Designing a minibinder against chorismate mutase

The starting design is a 64-residue minibinder with three helices. It lays the first and third against a mostly helical face of its target, a chorismate mutase from flowering plants (Mesangiospermae).

Target sequence, possibly one domain of the protein: MFLYPAGASINMNNNIRSLYFEKLLPLFIVGGDDGNYVPTVQSDLASLQSLSRRIHYGRFVAEVKYRDAPQDYEPAIRAKDRNALMKLLTSESVEEMVKRRVEKKAMVFGQNVTLGDDNDNRPRYKIDPLVISRIYGEWVIPLTKIVQVEYLLRRLD

Starting binder sequence: RMKRMARMLAELMLEYFKQTMSPEEYAEVKPYIQRLLKKFENSDGDDEESAEVFFDYVIDFLDQ

In silico complex, binder last:
Amino acid sequence: MFLYPAGASINMNNNIRSLYFEKLLPLFIVGGDDGNYVPTVQSDLASLQSLSRRIHYGRFVAEVKYRDAPQDYEPAIRAKDRNALMKLLTSESVEEMVKRRVEKKAMVFGQNVTLGDDNDNRPRYKIDPLVISRIYGEWVIPLTKIVQVEYLLRRLD
Amino acid sequence: RMKRMARMLAELMLEYFKQTMSPEEYAEVKPYIQRLLKKFENSDGDDEESAEVFFDYVIDFLDQ
């Protein structure tokens, strides 16, 4: 197996599409103050591609963690123990730090969107930084860890 | 240990991107990852730096 082969499965794409249309998109539509947000096919495709890239590239982190301490992961991999792998991949302090970075970026982005100089269609709504941070913690991080678990389960094949 | 993981991550991502990106895209991404790695290696021992944070910076750059 090449470290990060292009042939690695993207079986998570249906889950990512469900996340976007069932959980994320309604938050953007309902939270819009003017109610005139109309997503296009190209806008949805770009958002899905960004989510897919972010989630599936989590395999890089899984590979590095395995290389750093293979003895920590190999018993759980051999036992096919997804719960044990999930626990090994979970760091509450790191995940909280990532969520804080996402929240801070959303606050800065919200100000830039309000100024909107580069776009003829300036959005009139802001996305609450706490909602974005919650989406990341409840959906993006767990999906990324699932990809990491599935990657590790196949690492020794 | 964390600095070693950031270096391994940078090397893996650059190897992958060299094979999968156009030369123009790779030429923009490579210097950013190298500068980011230098920043992580020169940190004053901040325990908040991790492979996940390095990864998050790189993905943010790709999303711009």

On helix 1, the binder's Met5, Met8, Leu9, Met13, Tyr16 and Phe17 cover a hydrophobic strip formed by target Tyr57, Phe60 and Val64. On helix 3, binder Phe55 rests on target Tyr57, Gly58 and Val61, while the binder's Glu52, Asp56, Asp60 and Asp63 meet the target's basic Arg53, Arg54, Lys65, Arg101 and Lys105.

All structures and outcomes here are predictions from a structural model, plausible but untested by experiment. Each candidate adds binder mutations to the running best, which is initially the starting design.

What do Q19K and D47S do to the starting design?

Prediction: The candidate ranks about the same, and neither mutation is kept. Binder Gln19 has no lasting contact with the target, and a lysine there only grazes target Phe2. Position 47 finds no steady partner as aspartate or serine. Binder Leu62 slips off target Tyr57 at no evident cost.

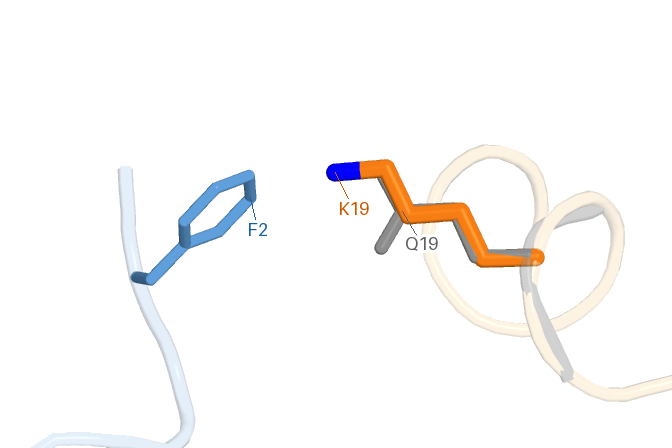
Q19K beside target Phe2, with the old side chain in gray, the new one in orange and the target in blue. Only one of the repeated predictions is pictured each time, with dashes for its possible hydrogen bonds; the description keeps to bonds found in a majority of the models.

How does the design fare with A51L and I59N?

Prediction: It ranks higher and becomes the running best, carrying both mutations forward. Binder Ala51 hardly reaches target Val61, whereas the larger leucine lies against target Val64 and Lys65. Binder Asn59 keeps the isoleucine's contact with target Arg54 but gives up target Tyr57. Target Val61 also trades binder Glu52 for Leu9. Fuller hydrophobic packing around Leu51 is a plausible explanation, though neither mutation is tested alone.

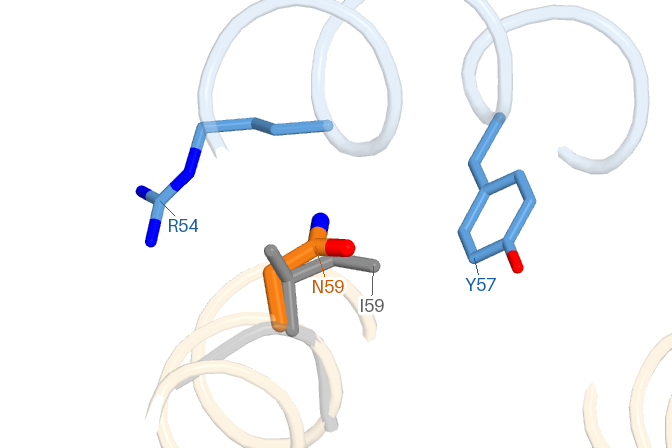
I59N with target Arg54 and Tyr57.

What follows from E49L together with L62Y?

Prediction: The pair is predicted to weaken binding and is dropped. Binder Glu49 lies against target Val94 and Met97, which the leucine fails to hold. Binder Tyr62 still covers target Arg53 and Tyr57 but lacks Leu62's backbone hydrogen bond to Arg53. Salt bridges from binder Asp60 to target Arg54 and from binder Asp63 to target Arg53 also disappear, suggesting that the end of helix 3 sits less well.

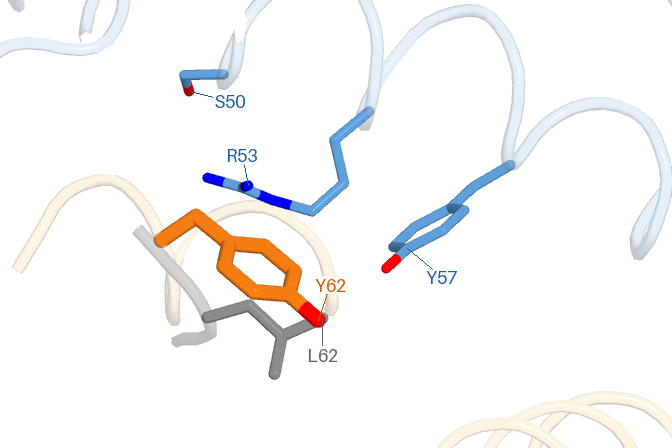
L62Y near target Ser50, Arg53 and Tyr57.

How does the complex respond to L12M and Y16D?

Prediction: The candidate ranks lower and is set aside. Binder Leu12 touches target Glu63, and methionine extends that reach to target Phe60, Val64 and Arg67. Binder Asp16 stays against target Tyr57 and Phe60, adding a hydrogen bond to the tyrosine. Replacing an aromatic ring with a charge on this hydrophobic strip may cost more than the new contacts return.

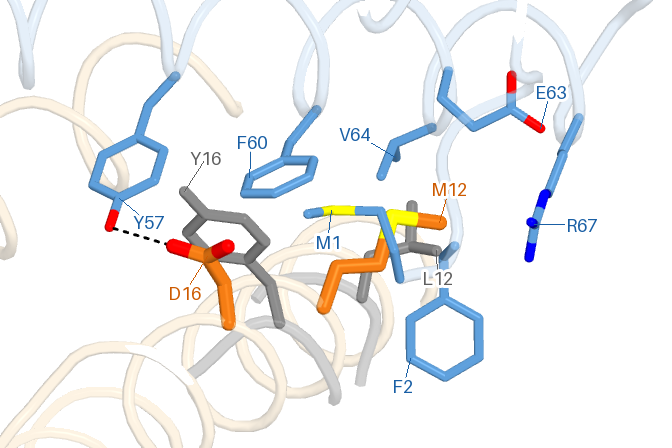
L12M and Y16D among target Tyr57, Phe60, Glu63, Val64 and Arg67.

What happens with M13S and Y57S?

Prediction: These mutations are predicted to destabilize the complex, so the running best stands. Binder Met13 spans target Tyr57 and Phe60, while serine hydrogen-bonds to the former and leaves the latter. The binder's own Tyr57 leans on target Arg101, and its replacement forms a hydrogen bond instead. Small polar side chains probably make up poorly for the lost packing surface.

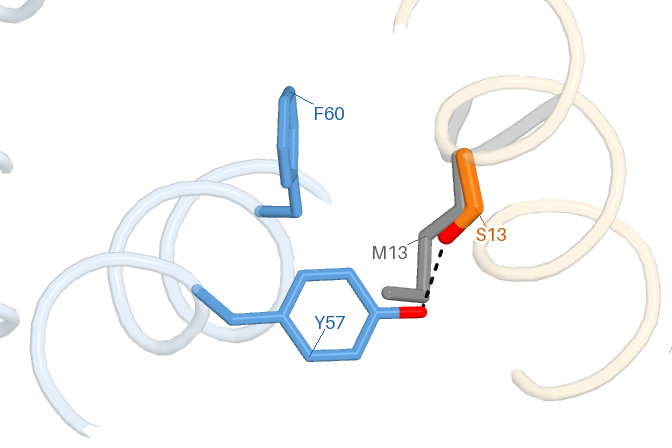
M13S beside target Tyr57 and Phe60.

Where do L12Q and E48Y leave the design?

Prediction: Its rank is essentially unchanged, and the pair is not adopted. Binder Gln12 keeps the leucine's contact with target Glu63 and adds target Phe2, so this site appears to accept a neutral polar residue. Binder Glu48 only brushes target Val94, and tyrosine there makes no lasting contact.

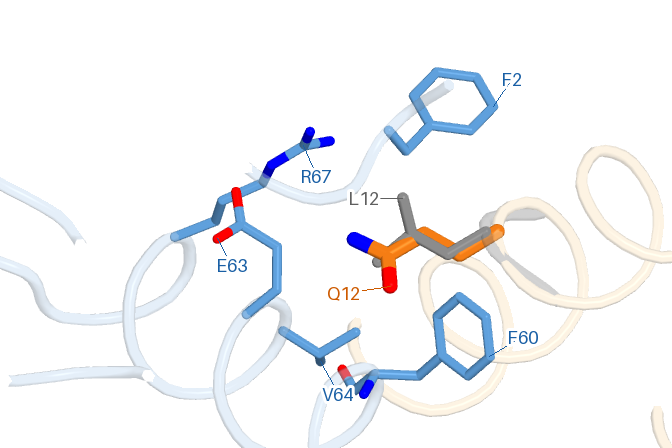
L12Q with target Phe2, Phe60, Glu63, Val64 and Arg67.

What is the effect of L12R with D56A?

Prediction: The candidate ranks far lower and is discarded. Beforehand, binder Leu12 touches target Glu63, and binder Asp56 forms salt bridges with target Arg54 and Arg101. The mutant cannot be placed reliably on the target, so its contacts are unknown. Losing the acid could matter, as could bringing a positive charge near target Arg67.

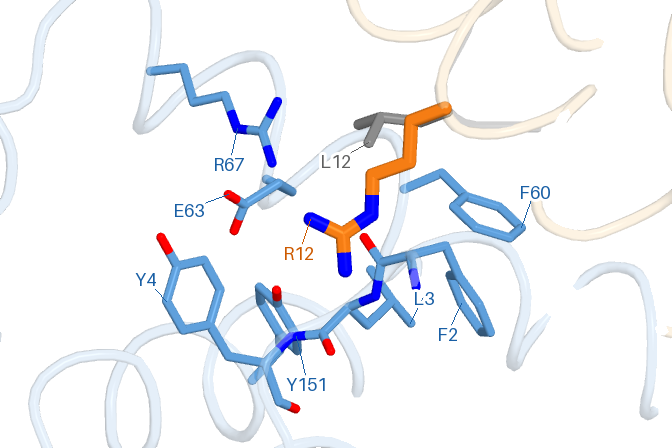
L12R laid onto the earlier design's pose, near target Phe2, Phe60, Glu63 and Arg67.

What comes of V53I and Y57E?

Prediction: Together they are predicted to strengthen binding, and both join the running best. Binder Val53 only skims target Met97 and Arg101, but isoleucine, larger by one carbon, settles against both. Binder Glu57 replaces the tyrosine's packing on target Arg101 with a salt bridge. Closer fit and complementary charge may both contribute, even though binder Arg1 loses its salt bridge with target Asp68.

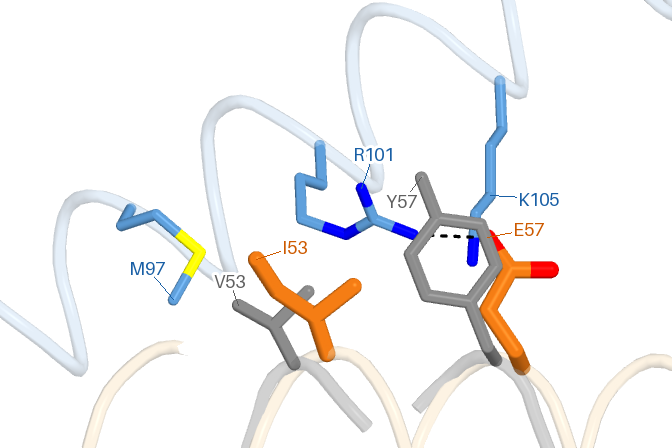
V53I and Y57E facing target Met97, Arg101 and Lys105.

How do E57V and L62P compare with the running best?

Prediction: They are predicted to destabilize the complex greatly and are not kept. Binder Val57 touches target Arg101 but cannot form the glutamate's salt bridge. Binder Pro62 retains the backbone hydrogen bond to target Arg53 while losing target Tyr57. Proline lacks the amide hydrogen that a helix normally uses, so local strain may compound the loss of charge pairing.

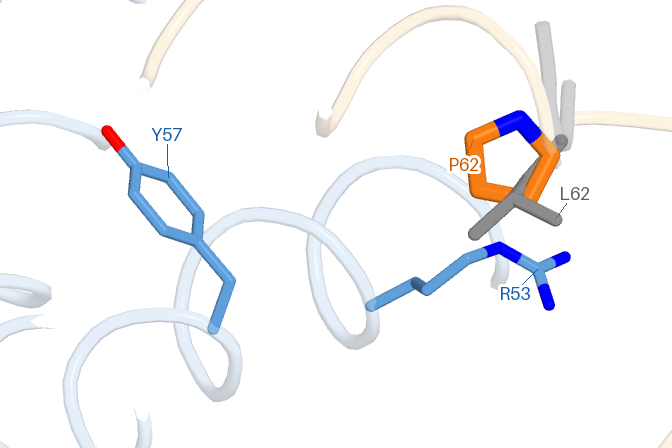
L62P beside target Arg53 and Tyr57.

What if the binder carries E52K and E57Q?

Prediction: This candidate ranks much lower, leaving the running best in place. Binder Lys52 lies along target Val94, Met97 and Val98, but the glutamate's salt bridge to target Lys65 is gone. Binder Gln57 scarcely meets target Arg101, the salt-bridge partner of Glu57. Both mutations make helix 3 less negative, which probably suits this basic surface poorly.

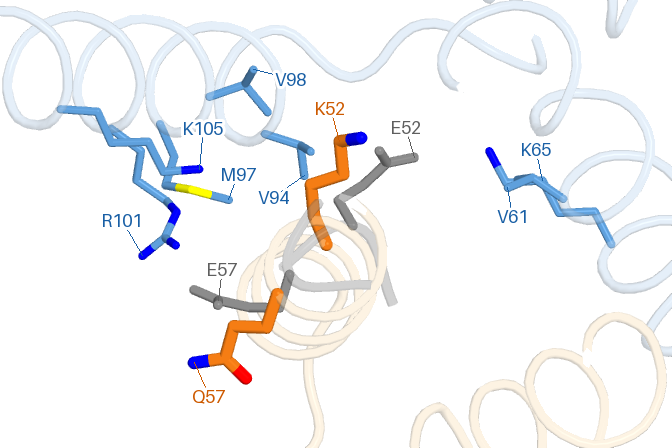
E52K and E57Q with target Lys65, Val94, Met97, Val98 and Arg101.

How does the pairing of E25K and F55Y turn out?

Prediction: Binding is predicted to weaken, and neither mutation goes forward. Binder position 25, on helix 2, has no steady target contact before or after. Binder Tyr55 keeps the phenylalanine's packing against target Tyr57 and Val61 and adds hydrogen bonds to the backbone of target Arg54 and Gly58. Those bonds may not repay the cost of taking a hydroxyl out of water. Binder Leu51 also loses target Val64.

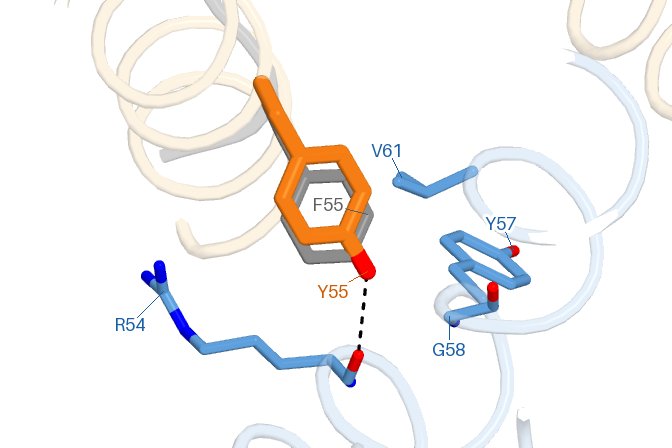
F55Y among target Arg54, Tyr57, Gly58 and Val61.

What do M8I and E41A bring?

Prediction: The candidate ranks level with the running best, which stays. Binder Met8 reaches target Val64 and Asp68, whereas the shorter, branched isoleucine holds only Val64, suggesting that the Asp68 contact is dispensable. Binder position 41 has no steady target partner in either form.

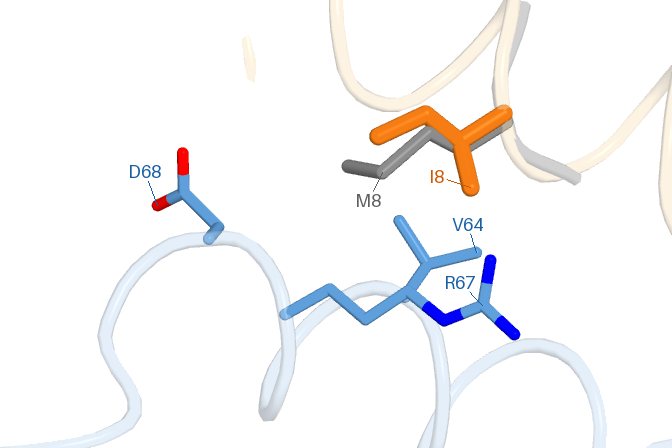
M8I near target Val64, Arg67 and Asp68.

How do M2S and N59Q affect the complex?

Prediction: Its predicted stability is about the same, and the mutations are left behind. Binder position 2 makes no lasting contact either way. Binder Gln59 keeps the asparagine's contact with target Arg54, reaches target Tyr57 and hydrogen-bonds to target Arg53. Meanwhile binder Leu62 loses its backbone hydrogen bond to that arginine and its contact with that tyrosine, so gains and losses may cancel.

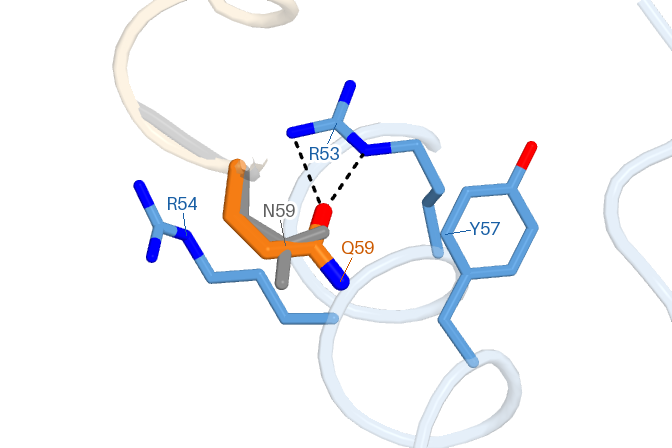
N59Q with target Arg53, Arg54 and Tyr57.

What results from L12F and E52D?

Prediction: The pair is predicted to weaken binding sharply and is dropped. Binder Phe12 adds target Val64 and Arg67 to the leucine's contacts with target Phe2 and Glu63. Binder Asp52, like glutamate, pairs with target Lys65 and touches target Val94, but binder Glu48 loses both of those partners. The mutated residues' own contacts do not explain so large a fall, although the bulkier ring or shorter acid might shift how the helices sit.

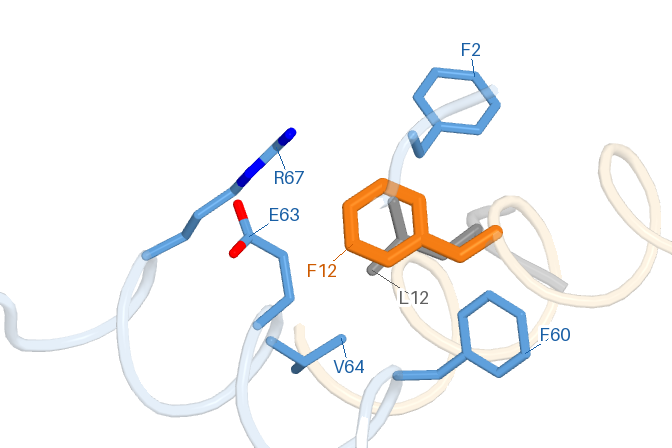
L12F among target Phe2, Phe60, Glu63, Val64 and Arg67.

Where does a candidate with N42K and E52Y rank?

Prediction: It ranks about even with the running best and does not replace it. Binder position 42 has no steady contact as either residue. Binder Tyr52 exchanges the salt bridge with target Lys65 for a hydrogen bond, keeps target Val94 and gains target Val61. A long side chain that offers both packing and a polar partner for the lysine can apparently stand in for glutamate.

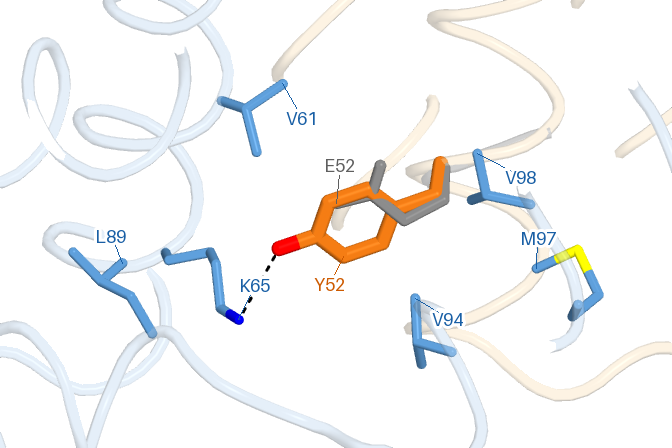
E52Y beside target Val61, Lys65 and Val94.

What happens when E48S and D56S are combined?

Prediction: The rank hardly moves, and the running best is retained. Binder Ser48 loses the glutamate's salt bridge to target Lys65 and only grazes target Val94. Binder Ser56 gives up the aspartate's bridges to target Arg54, Arg101 and Lys105. The contacts do not explain this tolerance, though binder Glu52, Glu57 and Asp60 may satisfy the same basic residues. The earlier result for L12R with D56A therefore cannot simply be blamed on the missing acid.

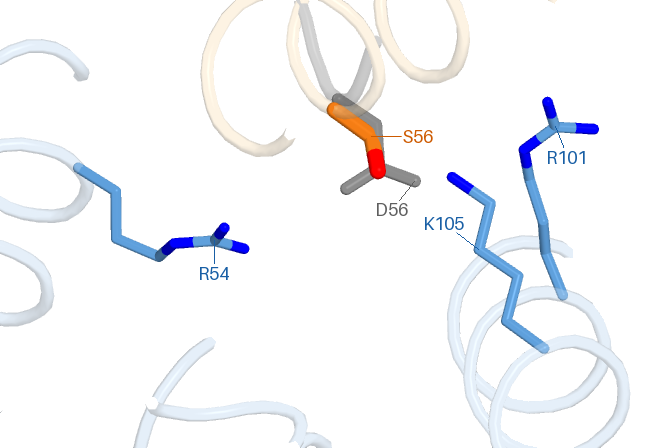
D56S facing target Arg54, Arg101 and Lys105.

How does the design respond to L9W and I53L?

Prediction: These mutations are predicted to destabilize the complex and are set aside. Binder Trp9 meets target Phe60, Val61 and Val64 just as leucine does, but its bulk may disturb its neighbors, since binder Tyr16 comes off target Tyr57. Binder Leu53 keeps target Arg101 and loses the isoleucine's contact with target Met97, hinting that side-chain shape matters here.

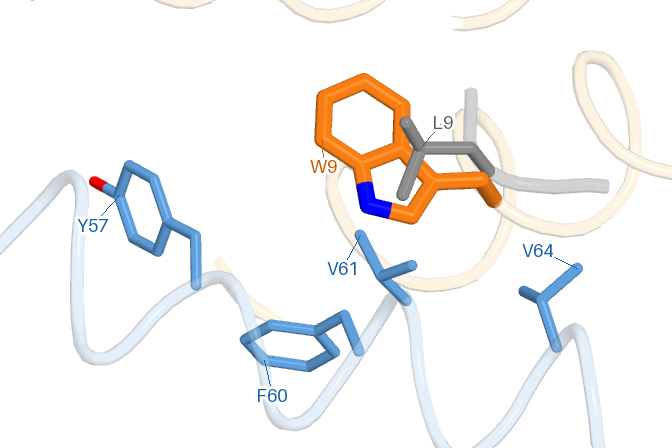
L9W with target Tyr57, Phe60, Val61 and Val64.

What about L9I with I53F?

Prediction: The candidate ranks far lower and is discarded. Binder Ile9 holds target Val64 but loses target Phe60 and Val61. Binder Phe53 leaves target Met97 and makes only glancing contact with target Arg101. The binder's Tyr16 and Phe17 also part from target Tyr57, so both helices seem to fit less closely, although the new residues are still hydrophobic.

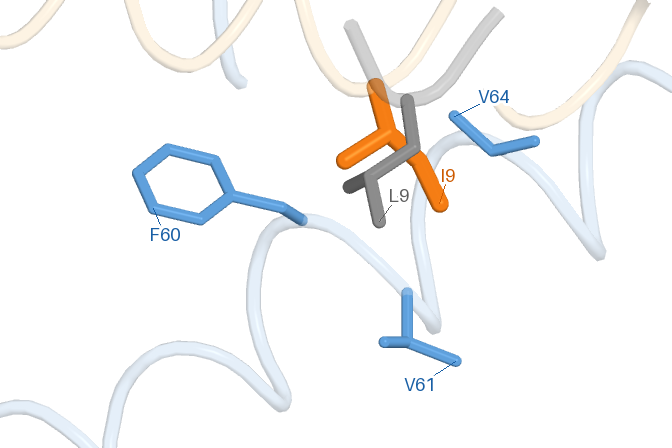
L9I beside target Phe60, Val61 and Val64.

What is the outcome of P31A with F55Y?

Prediction: The candidate ranks lower, and the running best stands. Binder position 31 has no lasting target contact as proline or alanine. Binder Tyr55 again keeps the ring's contacts with target Tyr57 and Val61 and hydrogen-bonds to the backbone of target Arg54 and Gly58. Because F55Y ranks lower with two different partners, neither in steady contact with the target, the added hydroxyl is the likeliest cause.

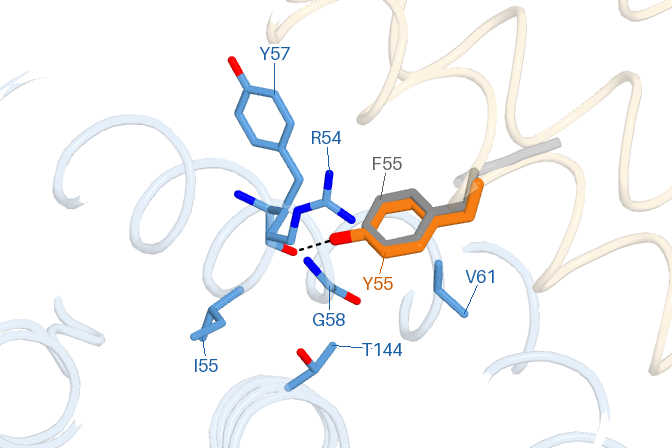
F55Y near target Arg54, Tyr57, Gly58, Val61 and Thr144.

The best design overall carries A51L, V53I, Y57E and I59N. It ranks far higher than the start, and its interface is predicted with confidence.

Final binder sequence: RMKRMARMLAELMLEYFKQTMSPEEYAEVKPYIQRLLKKFENSDGDDEESLEIFFDEVNDFLDQ

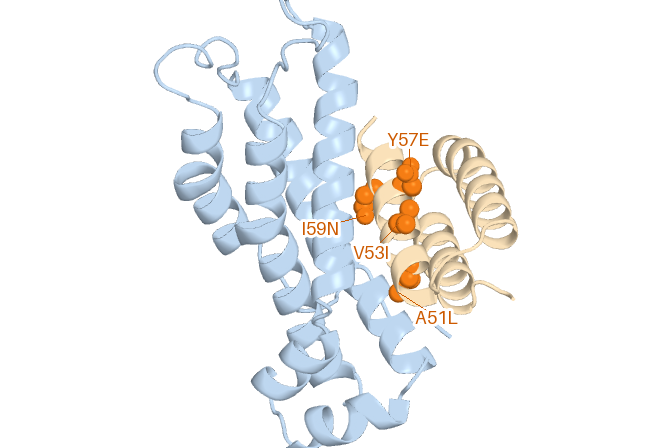
The final complex, with the target in pale blue, the binder in pale orange and side chains that differ from the start as orange spheres.

Against this target, the predictions favor a closely fitted hydrophobic center. Binder Leu9, Met13, Tyr16, Phe17, Leu51 and Phe55 cover target Tyr57, Phe60, Val61 and Val64, helped by binder Met5 and Met8, while binder Ile53 fits against target Met97 and Arg101. Beside this center they favor an acidic helix 3, with binder Glu57 paired to target Arg101 and binder Asp60 and Asp63 facing target Arg53, Arg54 and Lys105. Binder position 52 suits glutamate or tyrosine as a partner for target Lys65, position 12 suits leucine or glutamine, position 59 accepts either amide side chain, and position 62 suits leucine. The binder's acids at 48 and 56 appear replaceable by serine when the neighboring acids remain.

Since the mutations come in pairs, what to avoid at any one position is an inference. On the binder, the predictions disfavor small polar or charged residues at 13 and 16, reshaped or enlarged side chains at 9 and 53, a hydroxyl on the ring at 55, and proline or tyrosine at 62. They also argue against arginine or phenylalanine at 12, lysine or aspartate at 52, and removing the charge at 57. Across the hydrophobic strip, they favor keeping a snug nonpolar fit over adding hydrogen bonds.